# A nanobody against the strands of a DUF211 domain

A glutamate on one β-strand of the target offered a binder both a charged side chain and an accessible stretch of backbone for hydrogen bonding. Around it lay a surface of leucines, valine, lysines and arginine. The target was a DUF211 domain-containing protein from unclassified Candidatus Micrarchaeota, and the binder was a nanobody of 119 residues. All structures and effects on binding came from evaluating computer-built interfaces, and none was measured.

Target sequence: MSMHRAWLRSSTYKKRYSMVKVKLLVLDVMKPIDPGTIELSKSLNELPDVHLVDITITEVERKVEAIKILIEGTDLNYEAIRKLLERHGASIHNVERVTTNKV

Starting nanobody: QVKLQESGGGLVQPGESLTLSCAVSVRDGLVYSMGWYRQAPGKQREMVASILLSGFTDYLDSVKGRFTVSRDNTKNTVKLQMNSLKPEDTAIYYCNAGILGSPSTREYWGQGTQVTVSS

The predicted pose of the binder on its target:
């Protein structure tokens, strides 16, 4: 008897809701000045299902920036995006907009 | 200041076509979303078609295959090609734009253009 199979079955139930896909996110983010917006934009675009990234700097403090990130794609993975941002020292302070689509 | 200018409405026969157009004038900001809503008398306003900056589209089920939304990102113009029009498509059609600006995103609406499909 495998707990592994029970886990996989539970993951399958989450797939029912995957017919609703996230296609747009607008995030309010605080980050250190390094890495810059170009490097961060390139890194985000390497994530699966990301097709367009737009980053605007909204405020600059001594060693940090407040930025607004617009991400468009087909099936955006919020947790993957959040983890990528955290690896670069950035944190999401607000999810300003989410657009979903039933595929 | 943001202005949405709609055109292309009118009176047509069933089965005919119309093209709606909307130009979005914005001094500062990114127009990340454009689209069309409609409202018939006595009914709630409903989304008809939308298009994102990347080109991804979404449609009301009842218009899929008949209507096509497109945008020109250089001119910030959105168009709705409406083919095989039915009396049920009669409504005021409103242009909608989502604009990413500072400090936040905002939505803007056109004044509406009447589409009438005679029965």
């Amino acid at each position: 008897m495998s707990m592994h199979r029970a886990w996989l079955r539970s993951s399958t139930y989450k797939k029912r809701y995957s017919m609703v896909k996230v296609k747009l996110l607008v995030l309010d983010v605080m980050k250190p000045i390094d890495p810059g917006t170009i490097e961060l934009s390139k890194s985000l675009n390497e994530l699966p299902d990301v097709h367009l990234v737009d980053i605007t700097i909204t405020e600059v403090e001594r060693k940090v920036e407040a930025i607004k990130i617009l991400i468009e794609g087909t099936d955006l993975n919020y947790e993957a995006i959040r983890k990528l941002l955290e690896r670069h020292g950035a944190s999401i302070h607000n999810v300003e907009r989410v657009t979903t689509n039933k595929v | 200041q943001v202005k949405l200018q709609e055109s292309g409405g009118g009176l047509v026969q069933p089965g005919e076509s119309l093209t709606l157009s909307c130009a979005v004038s914005v001094r500062d900001g990114l127009v990340y979303s454009m689209g069309w809503y409609r409202q018939a008398p006595g009914k709630q306003r409903e989304m008809v078609a939308s298009i994102l900056l990347s080109g991804f589209t979404d449609y009301l089920d009842s218009v899929k295959g008949r209507f096509t939304v497109s945008r020109d990102n250089t001119k910030n113009t959105v168009k709705l090609q409406m083919n095989s029009l039915k009396p049920e498509d009669t409504a005021i059609y409103y242009c909608n734009a989502g604009i990413l600006g500072s400090p936040s995103t905002r939505e803007y609406w056109g004044q509406g253009t009447q589409v009438t499909v005679s029965s």

Residues were numbered sequentially along each chain, without an antibody numbering scheme. The glutamate was the target's E72, and the nanobody's CDR2 lay against it. In CDR1, L30 touched the target's D54, while Y32 rested on the target's L24, L70 and R97 and hydrogen-bonded to that arginine. CDR3 reached across the target's V26, K68, L70, E96 and R97.

Every change below was made in the nanobody. Each mutant was built from and compared with the baseline, the best design up to that point.

## L100M and E107D

Both changes fell in CDR3, where L100 had packed against the target's K68 and L70, and E107 had formed a salt bridge with its R97. The mutant was a better predicted binder and became the baseline.

M100 kept the leucine's partners and also reached the target's V26, while the shorter D107 preserved the salt bridge. Nearby, P103 lost a backbone hydrogen bond to the target's K68, and T105 lost its contact with V26 and its hydrogen bond to R97. A flexible methionine may have fitted this greasy patch more fully, but this mutant could not separate the two changes.

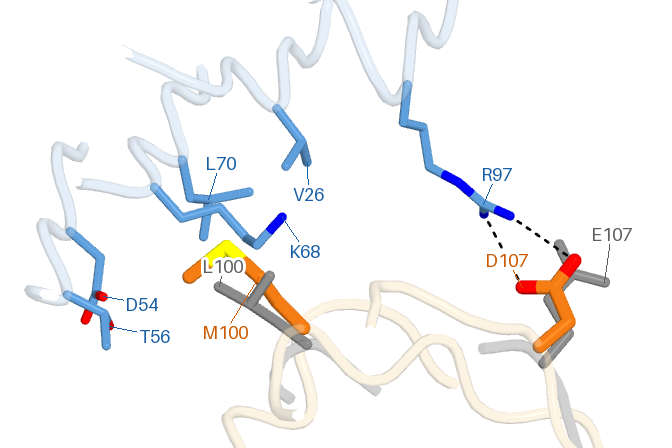
L100M and E107D near the target's V26, K68, L70 and R97, with old side chains in gray, new ones in orange and target residues in blue. In every panel, a dashed line is a polar contact in that particular model; the text follows the consensus of the predictions, so the two can differ.

## D107G

Glycine replaced the CDR3 aspartate that paired with the target's R97. By the model, this mutant was far less likely to bind. No reliable bound arrangement emerged, so there were no new contacts to inspect. Removing the carboxylate ruled out the salt bridge, and glycine's backbone freedom may also have loosened the loop.

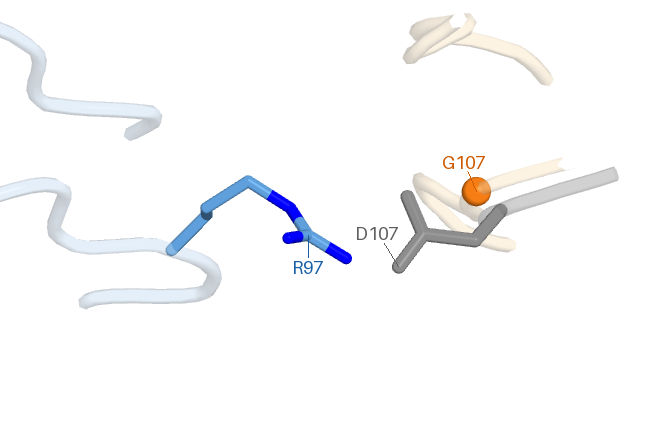
D107G beside the target's R97.

## F56I

In CDR2, F56 had laid its ring against the target's H51, G73 and T74. With isoleucine in its place, the modelled interface improved, and the change was carried forward.

I56 still touched H51 and G73 but no longer reached T74, so the contacts alone did not explain the gain. A compact aliphatic group may simply have sat more comfortably at this strand end than a rigid ring.

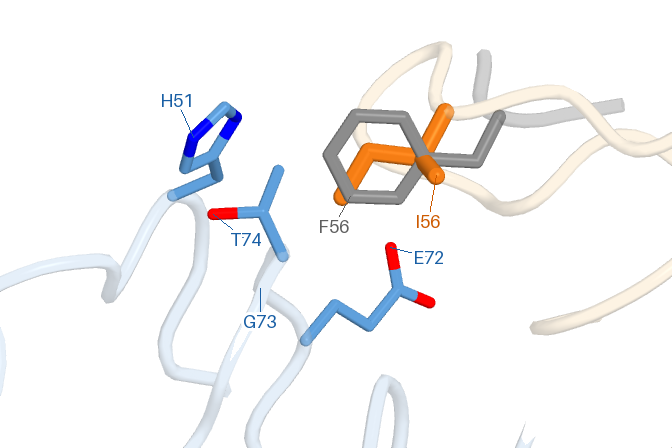
F56I near the target's H51, E72, G73 and T74.

## I56V and D58W

This mutant shortened I56, which touched the target's H51 and G73, and put tryptophan in place of D58, a CDR2 residue salt-bridged to the target's K23. It came out far behind in the prediction.

V56 retained only H51. W58 left K23, lying against the target's N101 and hydrogen-bonding to the backbone of K102, and T105 lost its packing on R97. Too little side chain at 56, too much bulk at 58, or both could have been responsible.

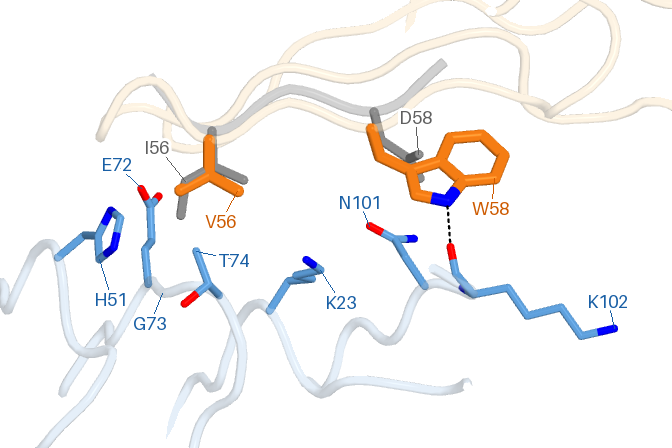
I56V and D58W with the target's K23, H51, G73, N101 and K102.

## S54D and M100Q

In CDR2, S54 nestled against the target's L52 and E72, hydrogen-bonding to the glutamate through both backbone and side chain. M100 covered the target's V26, K68 and L70. Exchanging them for aspartate and glutamine was predicted to destabilize the complex severely.

The model found no convincing way to dock the mutant. Aspartate would have brought a negative charge next to E72, and glutamine a polar amide onto a largely nonpolar patch. Either could have been costly.

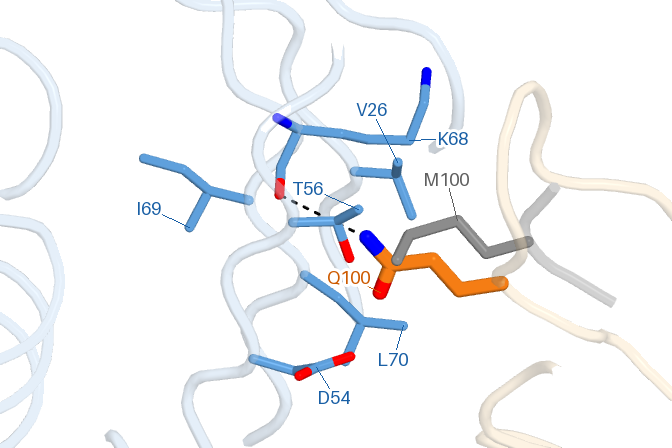
M100Q, one of the two changes, near the target's V26, K68 and L70.

## S54K and R106E

Here lysine replaced the serine bonded to the target's E72, and glutamate replaced R106, a CDR3 residue that only grazed the target's R97. The result was a much poorer predicted binder, with no dependable placement on the target.

On charge alone, both changes looked complementary, setting lysine near a glutamate and glutamate near an arginine. Opposite charges help only when geometry allows, however. Lysine may have been too long for the serine's niche, or the charge reversal may have disturbed CDR3.

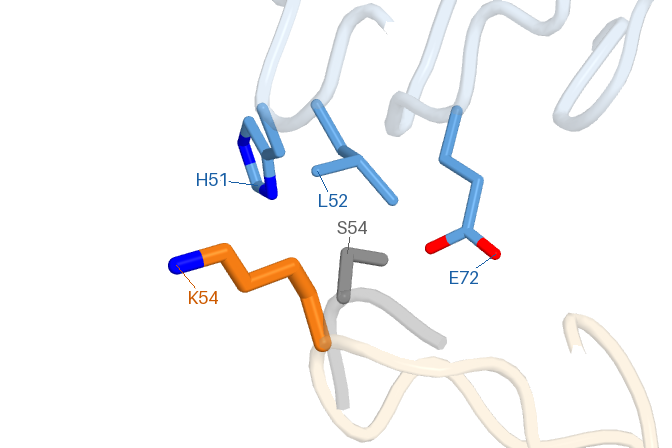
S54K, one change of the pair, with the target's H51, L52 and E72.

## S54H and S104Y

Two serines gave way to rings: S54, against the target's L52 and E72, and S104 in CDR3, which scarcely met the target's E96. This mutant fell far behind the baseline in the prediction.

Its position on the target was again unresolved. Histidine can donate a hydrogen bond, but its ring may not have fitted where a small hydroxyl had. The tyrosine's share of the loss was unknown.

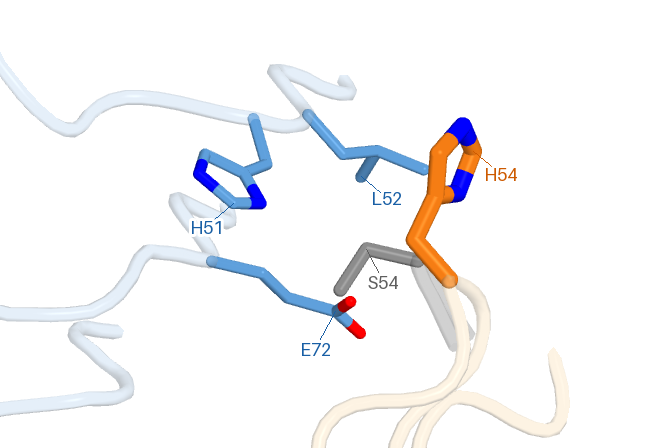
The S54H change beside the target's H51, L52 and E72.

## L52I

The nanobody's own L52, in CDR2, lay against the target's K23 and E72. Changing it to its isomer isoleucine made binding much less likely, by the model.

I52 kept the contact with E72 and lost K23. The two isomers are similar in size and hydrophobicity, which pointed to shape as the cause. Isoleucine branches closer to the backbone and probably could not fill the space along the lysine's hydrocarbon stem.

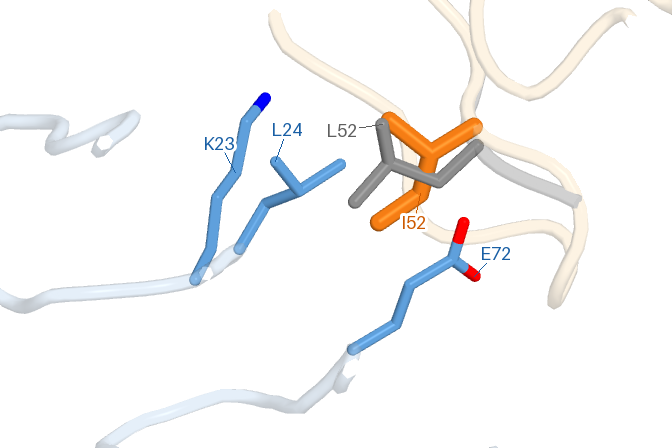
L52I with the target's K23, L24 and E72.

## S54V

Valine replaced S54, the serine that touched the target's L52 and hydrogen-bonded to its E72. The modelled interface deteriorated.

V54 kept the backbone hydrogen bond and the packing, and even added a contact with the target's H51, but it had no hydroxyl to offer E72. In CDR3, M100 slipped off the target's V26 and T105 stopped packing on E96. Extra nonpolar contact apparently did not repay the loss of a well-placed polar bond.

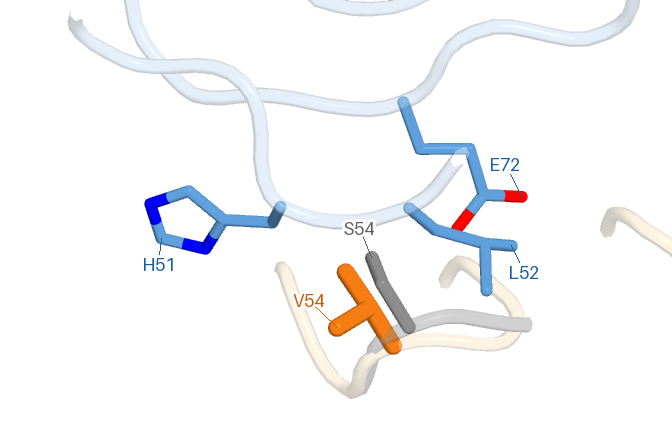
S54V next to the target's H51, L52 and E72.

## L52R

Arginine was substituted for the CDR2 leucine that rested on the target's K23 and E72. The change was predicted to destabilize the complex greatly.

R52 still packed on E72 and made hydrogen bonds to the backbone of the target's K23 and G73. As with isoleucine, though, the packing on K23 disappeared. The new bonds probably could not offset that loss and the cost of confining a positive charge near a lysine.

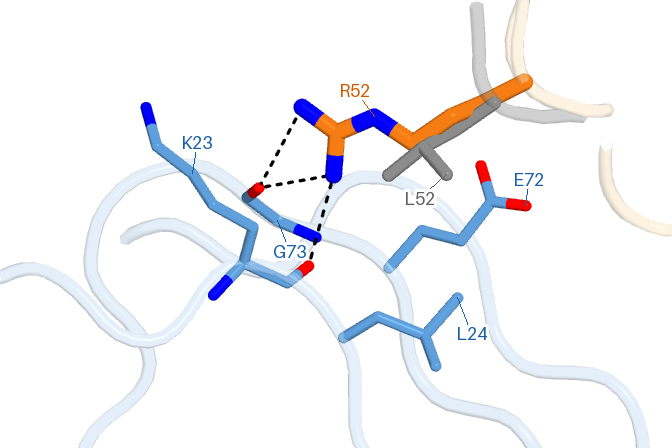
L52R among the target's K23, L24, E72 and G73.

## T105I

In CDR3, T105 packed on the target's E96 and R97 and hydrogen-bonded to E96 through backbone and side chain. An isoleucine there came out about level in the prediction, and the baseline kept its threonine.

I105 lost the hydrogen bonds but stayed against E96 and R97 and reached the target's V26, which M100 gave up. Polar bonding seemed to have been traded evenly for nonpolar packing.

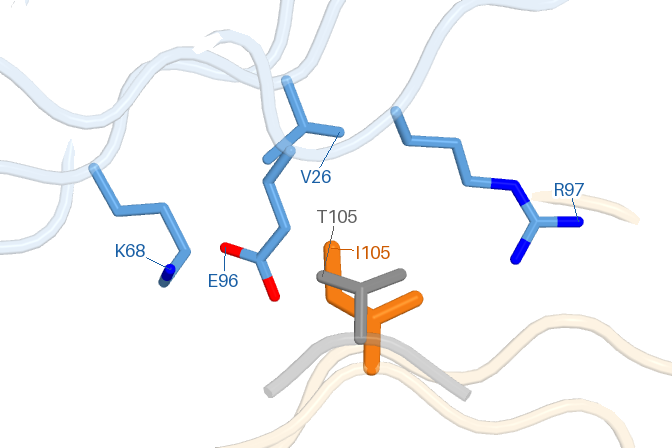
T105I with the target's V26, K68, E96 and R97.

## D58M

Methionine took the place of D58, the CDR2 partner in the salt bridge to the target's K23. The mutant was more likely to bind, by the model, and became the new baseline.

M58 lay across the target's K23, T99 and N101, while M100 lost V26 and T105 no longer packed on E96. An exposed salt bridge often contributes little, because water solvates both charges well. A pliable nonpolar chain probably gained more by covering the lysine's stem and its neighbors, which the rigid tryptophan tried earlier had not done.

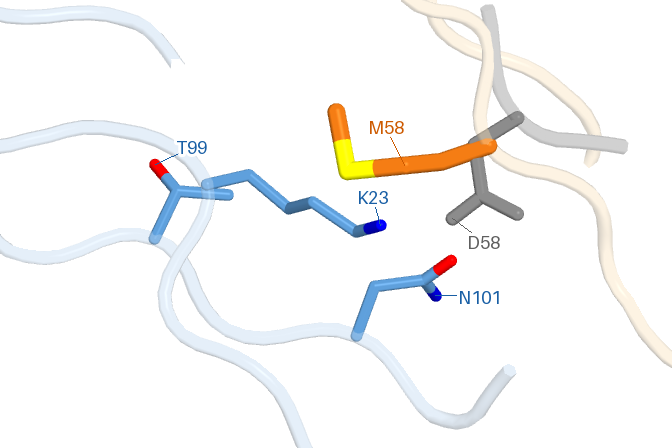
D58M beside the target's K23, T99 and N101.

## D28I

D28, in CDR1, had no lasting contact with the target. Replacing it with isoleucine gave a poorer predicted binder. I28 made no lasting contact either, so the interface offered no explanation. The aspartate may have helped to shape its loop.

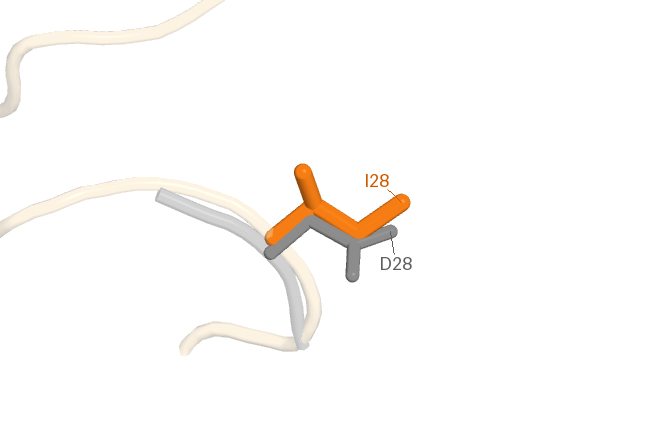
D28I, with no target residue close enough to be drawn.

## P103S

Serine replaced P103, a CDR3 residue that by now only brushed the target's K68. The modelled interface was essentially as good as before, and the change was not kept. S103 was just as peripheral, and T105 regained its packing on the target's E96. The loop apparently did not depend on proline's rigidity.

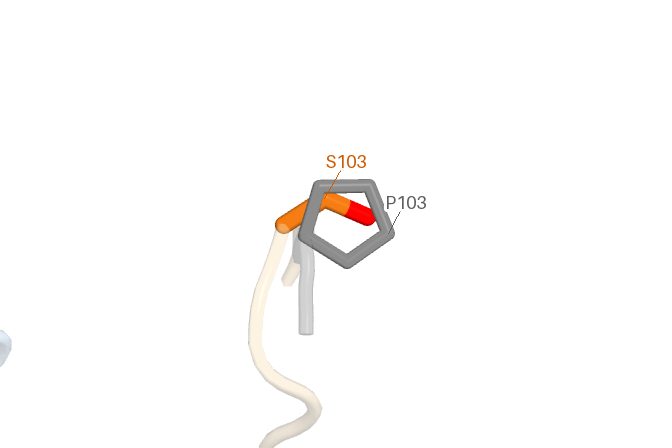
P103S, with no target residue near enough to appear.

## D107E

This change restored the original glutamate in place of D107, the salt-bridge partner of the target's R97. It was predicted neither to stabilize nor to destabilize the complex appreciably, and aspartate stayed.

E107 kept the bridge and also packed on R97, while T105 shifted its packing from R97 to E96. Either length of acid seemed to serve. That suggested L100M had supplied the first mutant's gain, although the baseline had changed since then.

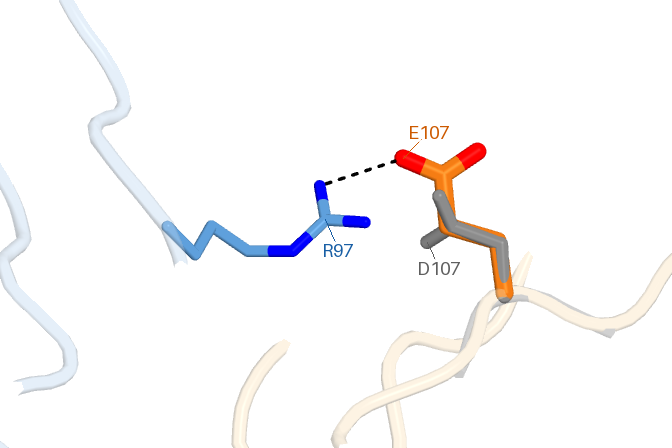
D107E beside the target's R97.

## D107S

The same aspartate, paired with the target's R97, was changed to a small, neutral serine. This mutant came out behind in the prediction.

S107 hardly reached the arginine. M100 recovered the target's V26 and T105 its packing on E96, evidently without compensating. Taken with the glycine and glutamate mutants, the result suggested that negative charge was what this position contributed.

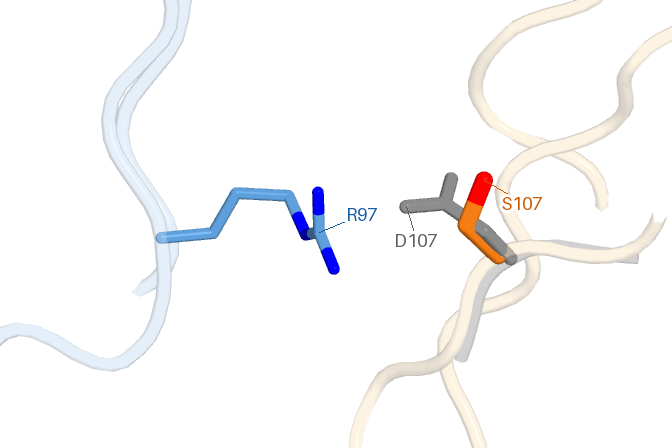
D107S and the target's R97.

## S54G and T105Y

Glycine replaced S54, which touched the target's L52 and hydrogen-bonded to E72. Tyrosine replaced T105, which packed on the target's R97 and made a backbone hydrogen bond to E96. The modelled interface deteriorated sharply.

G54 retained only its backbone bond to E72, and G55 and I56 formed new backbone bonds to that glutamate. Y105 spread over the target's V26, L70 and R97 but lost the bond to E96. In CDR1, Y32 let go of R97 and L30 of the target's D54. The new ring may have crowded Y32 while CDR2 resettled without its hydroxyl, but neither change could be singled out.

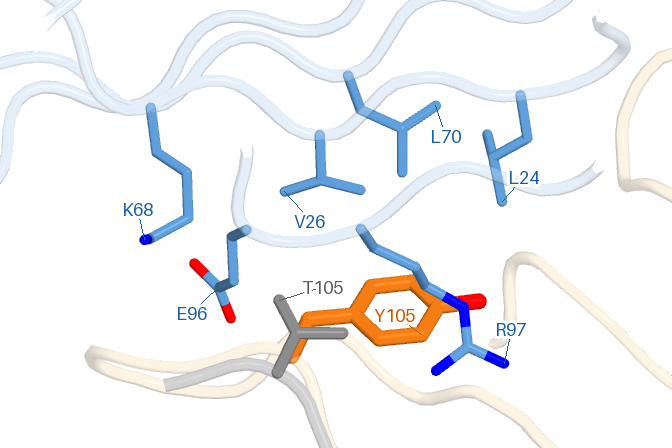
T105Y, one of the two changes, near the target's L24, V26, L70, E96 and R97.

## I56Y and D107E

Tyrosine replaced I56, which rested on the target's H51 and G73, and glutamate again replaced the aspartate paired with R97. By the model, this mutant was much less likely to bind.

Y56 abandoned H51 and G73 to pack against and hydrogen-bond with the target's K23 and N101. E107 held the salt bridge, but S54 lost its packing on the target's L52 and E72, and T105 its packing on R97. Since D107E alone had been neutral on this baseline, the tyrosine was the likely cause, perhaps by pulling CDR2 out of its close fit.

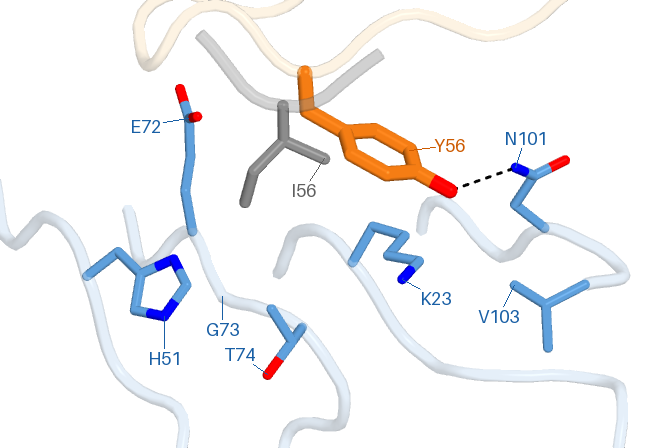
The I56Y change with the target's K23, H51, G73 and N101.

## L52K

Lysine replaced the nanobody's L52, which in this baseline touched the target's K23, L24 and E72. The mutant was a far poorer predicted binder, and no trustworthy complex emerged. Lysine would have placed a positive charge near K23 and, like isoleucine and arginine, probably failed to reproduce leucine's fit.

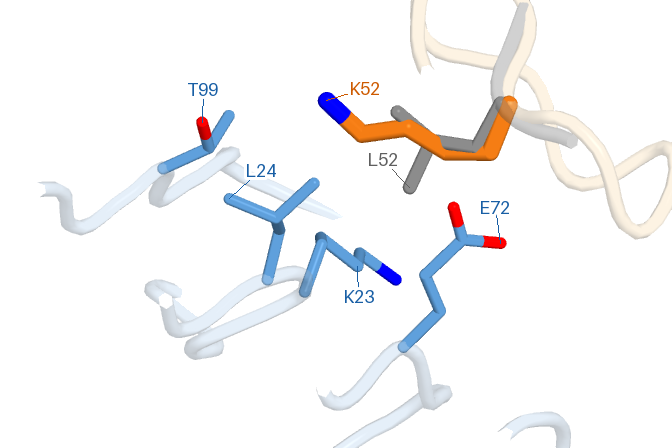
L52K laid onto the earlier design's pose, with the target's K23, L24, E72 and T99.

## What the predictions favored

The best design was the D58M baseline, which also carried F56I, L100M and E107D. It was a far better predicted binder than the starting nanobody, although confidence in its modelled interface was only moderate.

Final nanobody: QVKLQESGGGLVQPGESLTLSCAVSVRDGLVYSMGWYRQAPGKQREMVASILLSGITMYLDSVKGRFTVSRDNTKNTVKLQMNSLKPEDTAIYYCNAGIMGSPSTRDYWGQGTQVTVSS

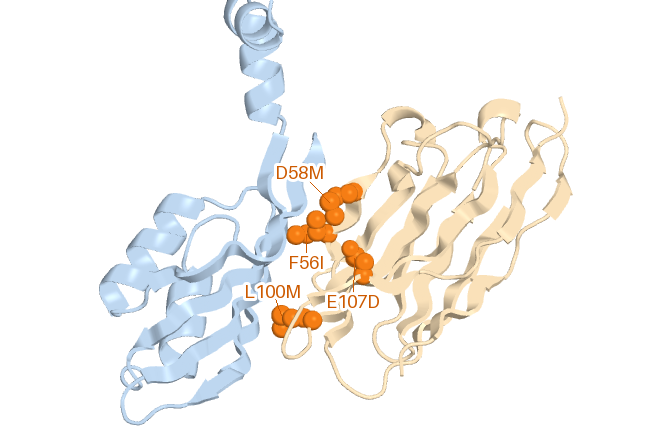
The final complex, with the target in pale blue, the nanobody in pale orange and side chains that differ from the start as orange spheres.

The predictions favored a closely fitted CDR2 around the target's E72. That meant leucine at nanobody position 52, against the target's K23, L24 and E72, and serine at 54, bonding to E72 alongside the backbone of L53. Isoleucine suited position 56, against the target's H51 and G73, and methionine suited 58, across K23, T99 and N101.

In CDR3, they favored an acid of either length at 107, facing the target's R97. Methionine at 100, over K68 and L70, was probably helpful, though it was never tested alone. Position 105 accepted threonine or isoleucine, and 103 proline or serine. L30 and Y32 contributed CDR1 contacts but were never varied.

The changes to avoid, by the model, were β-branching or positive charge at 52, loss of the serine at 54, aromatic rings at 56, a neutral residue at 107 and isoleucine at 28. On this target, the predictions rewarded nonpolar side chains of the right shape, together with a hydroxyl for E72 and a carboxylate for R97.